# Designing a nanobody against a DUF465 domain-containing protein

The target is a DUF465 domain-containing protein, or possibly one domain of it: MVKPEKRIEEDGMSNTPHELAEDFPDKVDLIHTLKEKDAHFAKLFDEYHEINGAVHRAETDIEPTDDLHLTEMRKQRMHLKDEIAHILNHQEDA

The starting binder is a nanobody (VHH), numbered sequentially along its chain: QVQLVETGGGLVQPGGSLRLSCTASGFTGTPAMMTWYRQAPGKQRELVAVIFNYGGYTNYTDSVRGRFTISRDNTKNMVYLQMNSLKPEDTAVYYCNVLNSNSWGQGTQVTVSS

Co-folded model of the target and the binder:
């Protein structure tokens, strides 16, 4: 079993799954614009990125003995993504 | 570098209360998640409570639910743990952390003695 208590060095340089560009490929330019123009969106974006990175590291590096912690982070990732999706779908600006 | 300083521990009788504080520094922005862990002698470090920035969501390990309350002050980058109805099994060194950081503070000792 390769899942010890610390990081796993295999494909650590590969793309982190669940990147927002994967979920909203047709809105990448809008995402970049909002991150520059809207402080609320920029904060949501940064928190999503931070949580998603932590979930990825936990899934590849950290023992499942902390399943409650991982479960709560996954729920938070979903909450952040839902709010971001709401903004992207209702922020059709000029 | 992330630096974590825990304070507020002490010796209390069963049923007593303590309020722990944690100052976190050495990072940019507001942490998306802050946590409290504890480690009793001879045991592994365990999660006690978690608080998220977005939505203010909190959760607790079952053994402290209803007795402990986590909160945060983003203007000071502080996280708190209000511990009520303390039991001898709560005796441990308590640590805060920021989003699964590899850096740890010294912790603060909580001793609940009969």

All structures and binding effects below are model predictions, and experiments might show something different.

## 1. M33Y

M33Y, in the binder's CDR1, comes out behind the starting design in the prediction. Methionine lies against target H69 and M73. Tyrosine keeps these contacts and extends to target I51 and A54, so lost contact does not explain the result. Its rigid ring may fit less comfortably than a flexible chain.

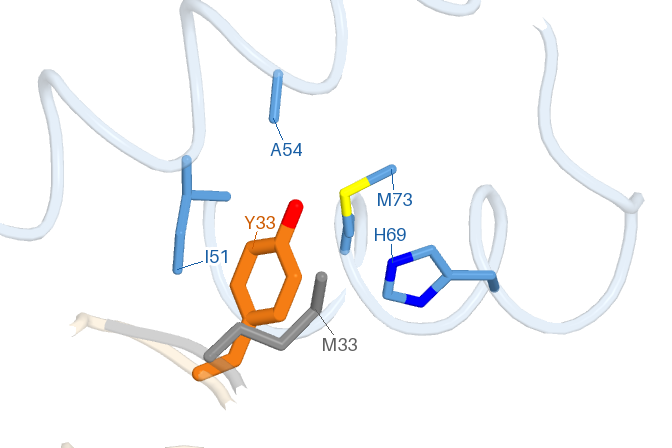
M33Y beside target I51, A54, H69 and M73, with the old side chain gray, the new one orange and target residues blue. Dashes in these pictures mark polar contacts in a single prediction; the text counts only contacts that most of the models share.

## 2. Y54N

Y54N, in CDR2, is expected to hurt badly. The tyrosine rests on target L44, L80 and E83, and its backbone hydrogen-bonds to target Q76. With asparagine, no reliable binding arrangement emerges. A small amide probably cannot replace a broad ring against the leucines.

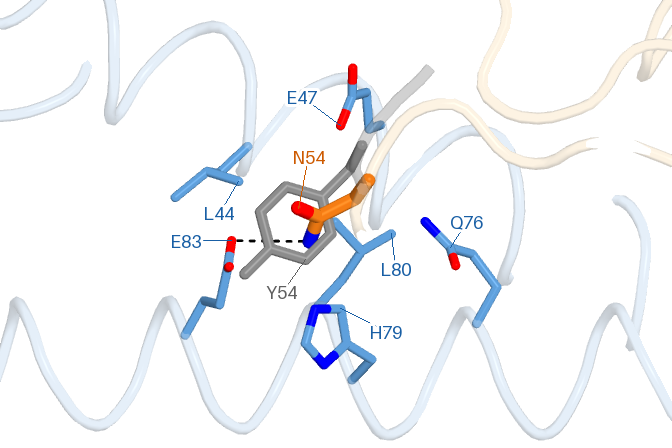
Y54N with target L44, E47, Q76, H79, L80 and E83.

## 3. Y54T

For Y54T, the predicted effect is strongly negative. Threonine retains the backbone hydrogen bond to target Q76, still touches target L80 and adds a hydrogen bond to target E47. It no longer reaches target L44 or E83, however, which suggests that the new polar contact cannot make up for the ring's packing.

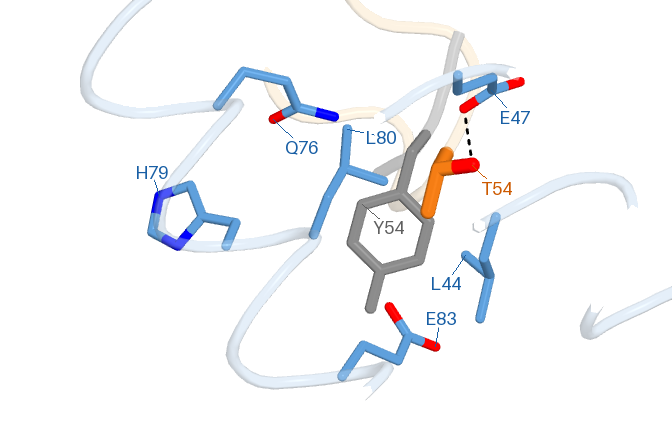
Y54T with target L44, E47, Q76, H79, L80 and E83.

## 4. Y54S

Y54S is computed to be highly unfavorable. Serine offers a hydroxyl, as tyrosine does, but almost no surface to lay against target L44 and L80, and the binder cannot be placed with confidence. A hydroxyl alone seems insufficient here.

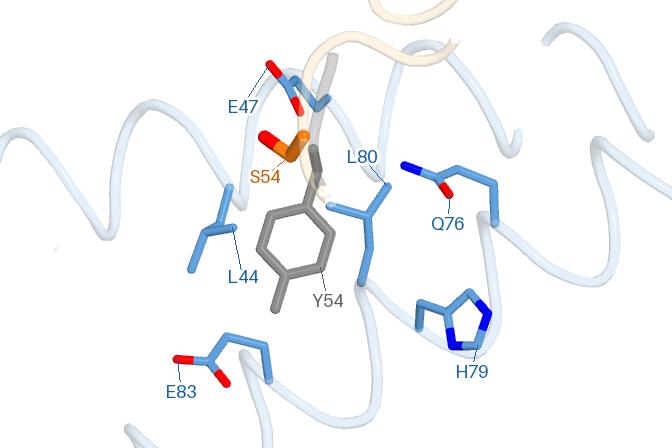
Y54S, laid onto the earlier design's pose, with target L44, E47, Q76, H79, L80 and E83.

## 5. A32V + Y57R

A32V + Y57R comes out about level in the prediction, so the starting design remains the current lead. In CDR1, valine keeps alanine's packing against target E47, E50 and I51 but loses the backbone hydrogen bond to E50. In CDR2, the tyrosine only grazes target Q76, whereas arginine hydrogen-bonds to it, forms a salt bridge with target E72 and lies against target H79. The mutations could each be neutral or could offset one another.

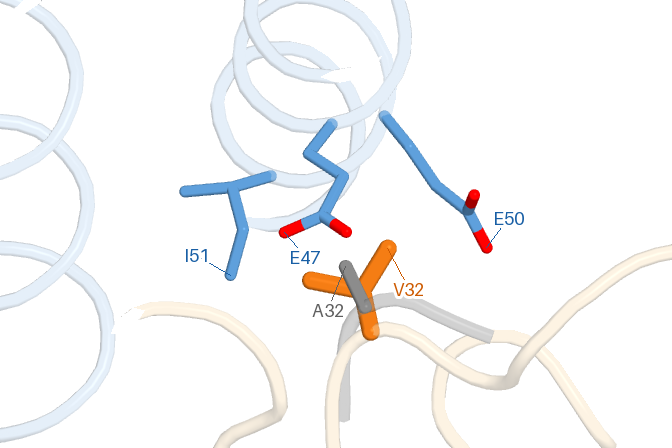
A32V with target E47, E50 and I51.

## 6. N53F

N53F, in CDR2, is predicted to be very harmful. The asparagine sits against target E47 and hydrogen-bonds to it. Phenylalanine is bulkier and has no side-chain donor for that carboxylate, and the variant yields no dependable pose. Either the added size or the lost bond could be responsible.

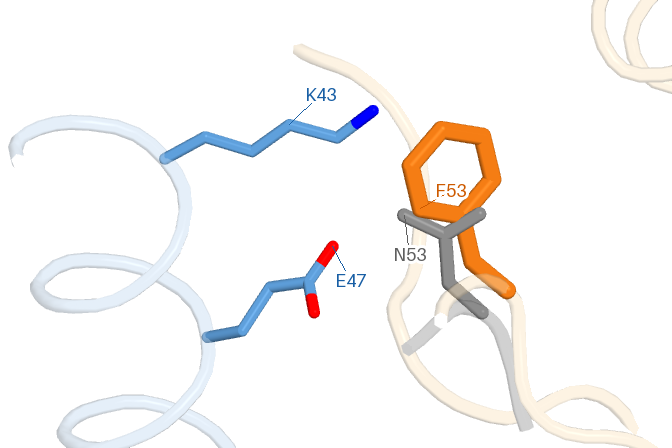
N53F, laid onto the earlier design's pose, with target K43 and E47.

## 7. N100R + N102S

N100R + N102S, both in CDR3, comes out ahead in the prediction and becomes the current lead. Binder N100 only brushes target H69, while the long, positive arginine forms a salt bridge with target E50. Binder position 102 has no consistent contact before or after. The salt bridge is a plausible source of the gain, but neither mutation is tested alone.

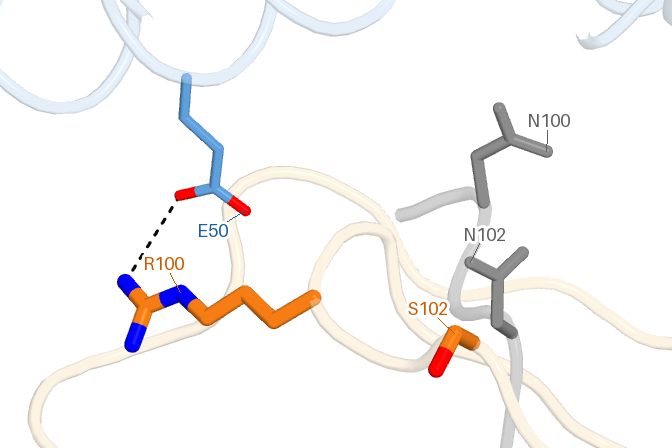
N100R + N102S with target E50, the old binder laid onto the new pose.

## 8. N59Q + R100S

N59Q + R100S falls far behind the current lead in the prediction. In CDR2, asparagine's hydrogen bond to target E72 gives way to one from the longer glutamine to target Q76. Serine gives up the salt bridge with target E50 and hardly reaches target A54 and E63. The binder also shifts, taking its M33 and L47 off target H69. Losing the charge pair may matter, though the blame cannot be divided.

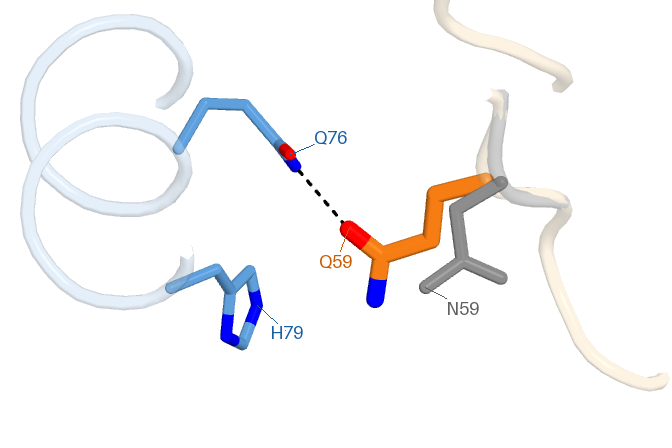
N59Q with target Q76 and H79, the old binder laid onto the new pose.

## 9. F52I

F52I, in CDR2, is expected to help and is carried forward. Phenylalanine touches target I51, E72, M73 and Q76, while isoleucine keeps only Q76. The binder settles differently: its M33 moves from target H69 to E72 and Q76, and its framework Y37 meets target L68. Binder L47 leaves target H69, and binder Y54 loses its backbone bond to target Q76. The smaller side chain may allow a better overall fit despite making less contact itself.

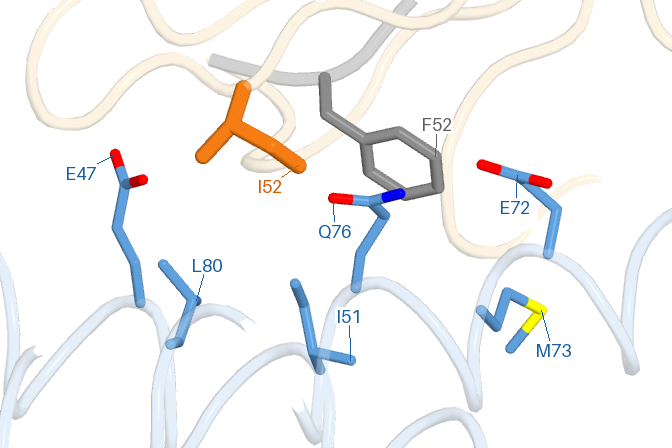
F52I with target E47, I51, E72, M73, Q76 and L80.

## 10. A32V

A32V on its own is computed to be favorable and joins the current lead. Alanine packs against target E47 and I51, with a backbone hydrogen bond to target E50. Valine lies against target E47 and E50 without that bond, so the contacts do not clearly explain the gain. Its earlier pairing with Y57R made no predicted difference, which could reflect either that partner or the binder's different sequence and pose at the time.

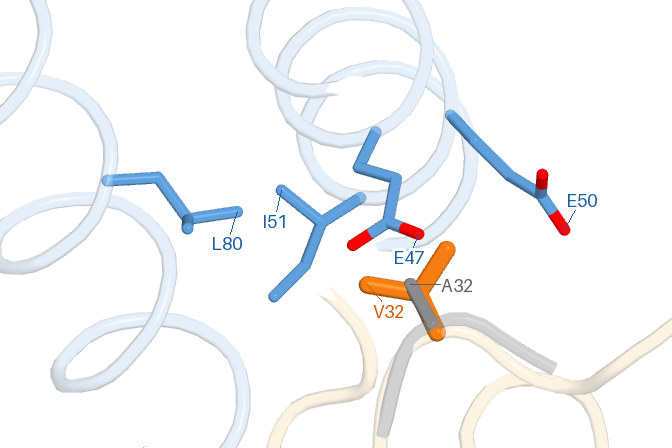
A32V with target E47, E50, I51 and L80.

## 11. N97T

The predicted effect of N97T, in CDR3, is sharply negative. Asparagine rests against target H69, which the shorter, branched threonine scarcely reaches. Binder M33 also loses target E72, and binder Y54 leaves target K43 while gaining contacts with H40, L80 and E83. The asparagine may help seat the binder over target H69, with consequences across the interface.

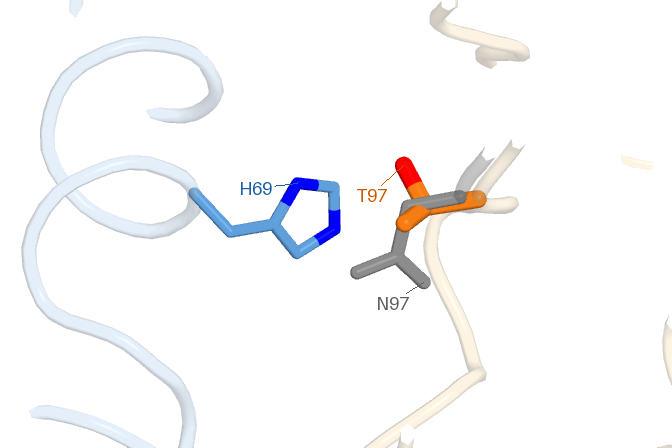
N97T with target H69.

## 12. Y54R

Y54R is expected to hurt severely. In the current lead, the tyrosine lies against target H40, K43 and L44, and its backbone hydrogen-bonds to target E47. Arginine leaves the model without a trustworthy pose. Length is apparently no substitute for the ring, and a positive charge near target K43 could add repulsion.

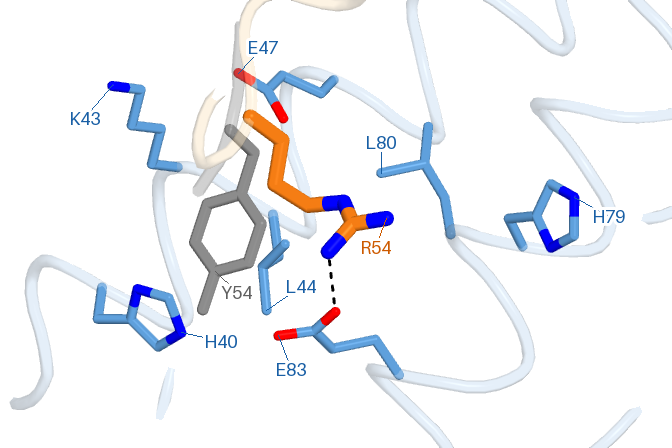
Y54R with target H40, K43, L44, E47, H79, L80 and E83.

## 13. V32F + L99I

V32F + L99I is computed to be strongly unfavorable. Phenylalanine adds target I51 to valine's contacts with E47 and E50. In CDR3, leucine spans target E50, I51, A54 and M73, but isoleucine reaches only I51 and A54. Binder M33 and V50 also lose target E72, and binder S101 loses its backbone bond to target T65. Crowding by the ring or isoleucine's different branching could each be at fault.

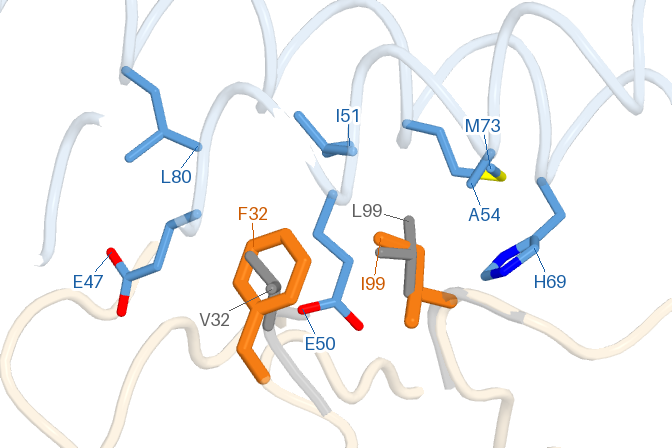
V32F + L99I with target E47, E50, I51, A54, H69, M73 and L80.

## 14. I52P + Y57D

I52P + Y57D comes out far behind in the prediction. Proline preserves isoleucine's contact with target Q76 but constrains the CDR2 backbone. Aspartate abandons tyrosine's packing on target H79 and just brushes target E72, a like charge. The binder moves, and its Y37 comes away from target L68 and H69. Both loop strain and repulsion are possible causes.

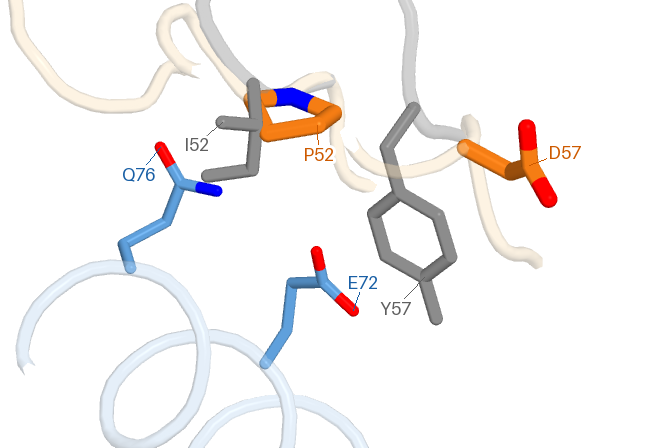
I52P + Y57D with target E72 and Q76, the old binder laid onto the new pose.

## 15. V50I + Y54E

V50I + Y54E, both in CDR2, is predicted to be very harmful. Beforehand, the valine packs against target E72 and Q76, and the tyrosine against target H40, K43 and L44. Afterward, no convincing pose is found. Removing the ring fits the earlier losses at binder position 54, so this variant says little about V50I itself.

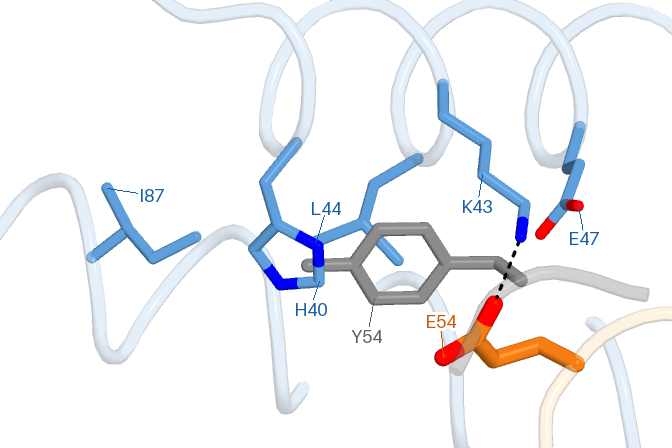
Y54E with target H40, K43, L44, E47 and I87.

## 16. L99Y

L99Y is expected to hurt considerably. Tyrosine keeps leucine's contacts with target A54 and M73 but loses E50 and I51. It hydrogen-bonds to target R57 and E63 and, through the backbone, to target T65 and H69. Meanwhile, binder N53 loses its hydrogen bond to target E47. The new polar bonds seem not to compensate for a poorer fit in this largely nonpolar patch.

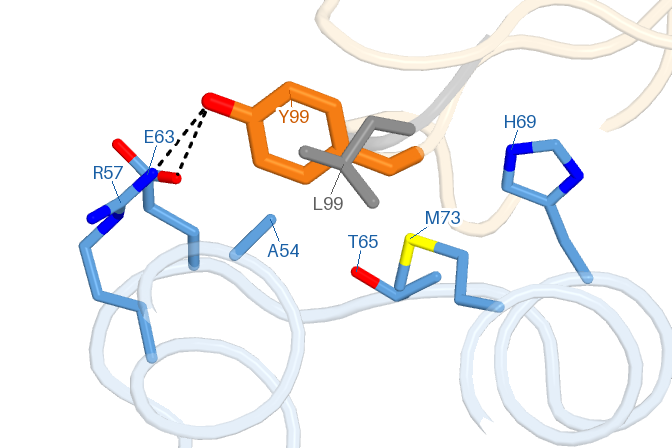
L99Y with target A54, R57, E63, T65, H69 and M73, the old binder laid onto the new pose.

## 17. T35E

For T35E, in CDR1, the predicted effect is heavily negative. Threonine makes only glancing contact with target H69 and E72. Glutamate hydrogen-bonds to H69, but binder Y37 loses both its packing and its hydrogen bond there, and binder N53 loses its bond to target E47. The glutamate may displace a better partner while bringing negative charge near target E72.

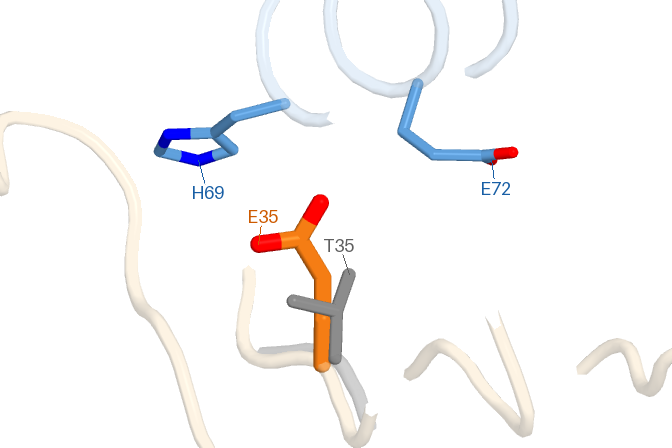
T35E with target H69 and E72.

## 18. L99M

L99M is predicted to be harmless but no improvement, and it is not kept. Methionine covers the same target residues as leucine: E50, I51, A54 and M73. A nonpolar chain of similar size appears able to do the same job.

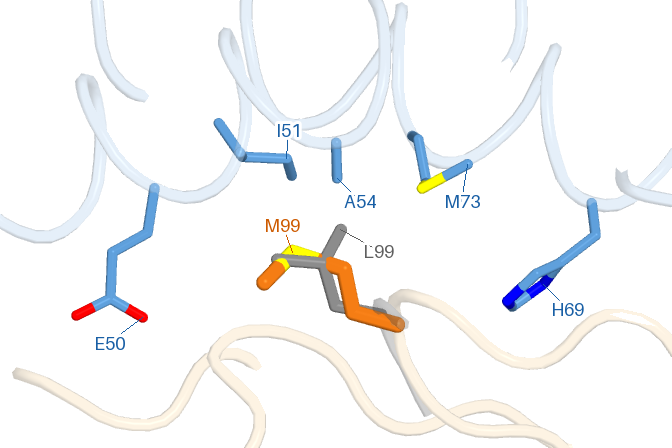
L99M with target E50, I51, A54, H69 and M73.

## 19. V98I

V98I, in CDR3, is computed to be roughly neutral, and the current lead stands. Both residues hydrogen-bond to target H69 through the backbone, which probably explains why a slightly larger side chain matters so little.

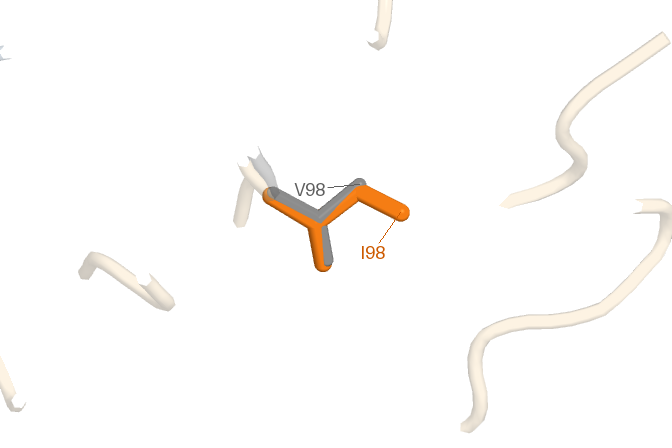
V98I, with no target residue close enough to be drawn.

## What this target wants from a binder

The best design is variant 10, which carries A32V + F52I + N100R + N102S and comes out far ahead of the start in the prediction, with a confidently modelled interface: QVQLVETGGGLVQPGGSLRLSCTASGFTGTPVMMTWYRQAPGKQRELVAVIINYGGYTNYTDSVRGRFTISRDNTKNMVYLQMNSLKPEDTAVYYCNVLRSSSWGQGTQVTVSS

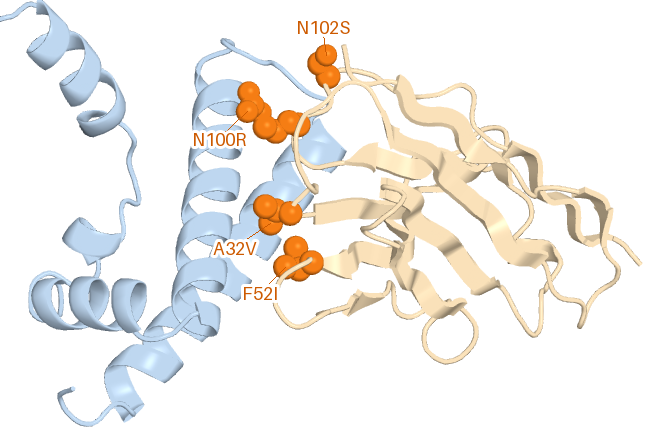
The final complex, with the target pale blue, the binder pale orange and side chains that differ from the start as orange spheres.

In CDR2, the predictions favor keeping Y54, whose ring ends up against target H40, K43 and L44. Small polar and charged replacements all fare much worse, though other aromatics are untested. Beside it, binder N53 supplies a compact hydrogen-bond donor for target E47.

The predictions also favor medium-sized nonpolar side chains: binder V32 against target E47 and E50, M33 against target E72, M73 and Q76, and I52 against target Q76. Binder position 99 takes leucine or methionine over target E50, I51, A54 and M73. Around target H69, the favored arrangement uses binder Y37, N97 and the backbone of V98.

Arginine at binder position 100 is favored on evidence from paired mutations only. Its final salt bridge is with target E63 rather than E50, and it lies near the positive target R57, so its surroundings are not purely attractive.

The predictions argue against aromatic rings at binder positions 33, 52, 53 and 99, threonine at 97 and glutamate at 35. Added contacts alone are a poor guide: for this target, the model favors side chains that fit without displacing the important contacts of their neighbors.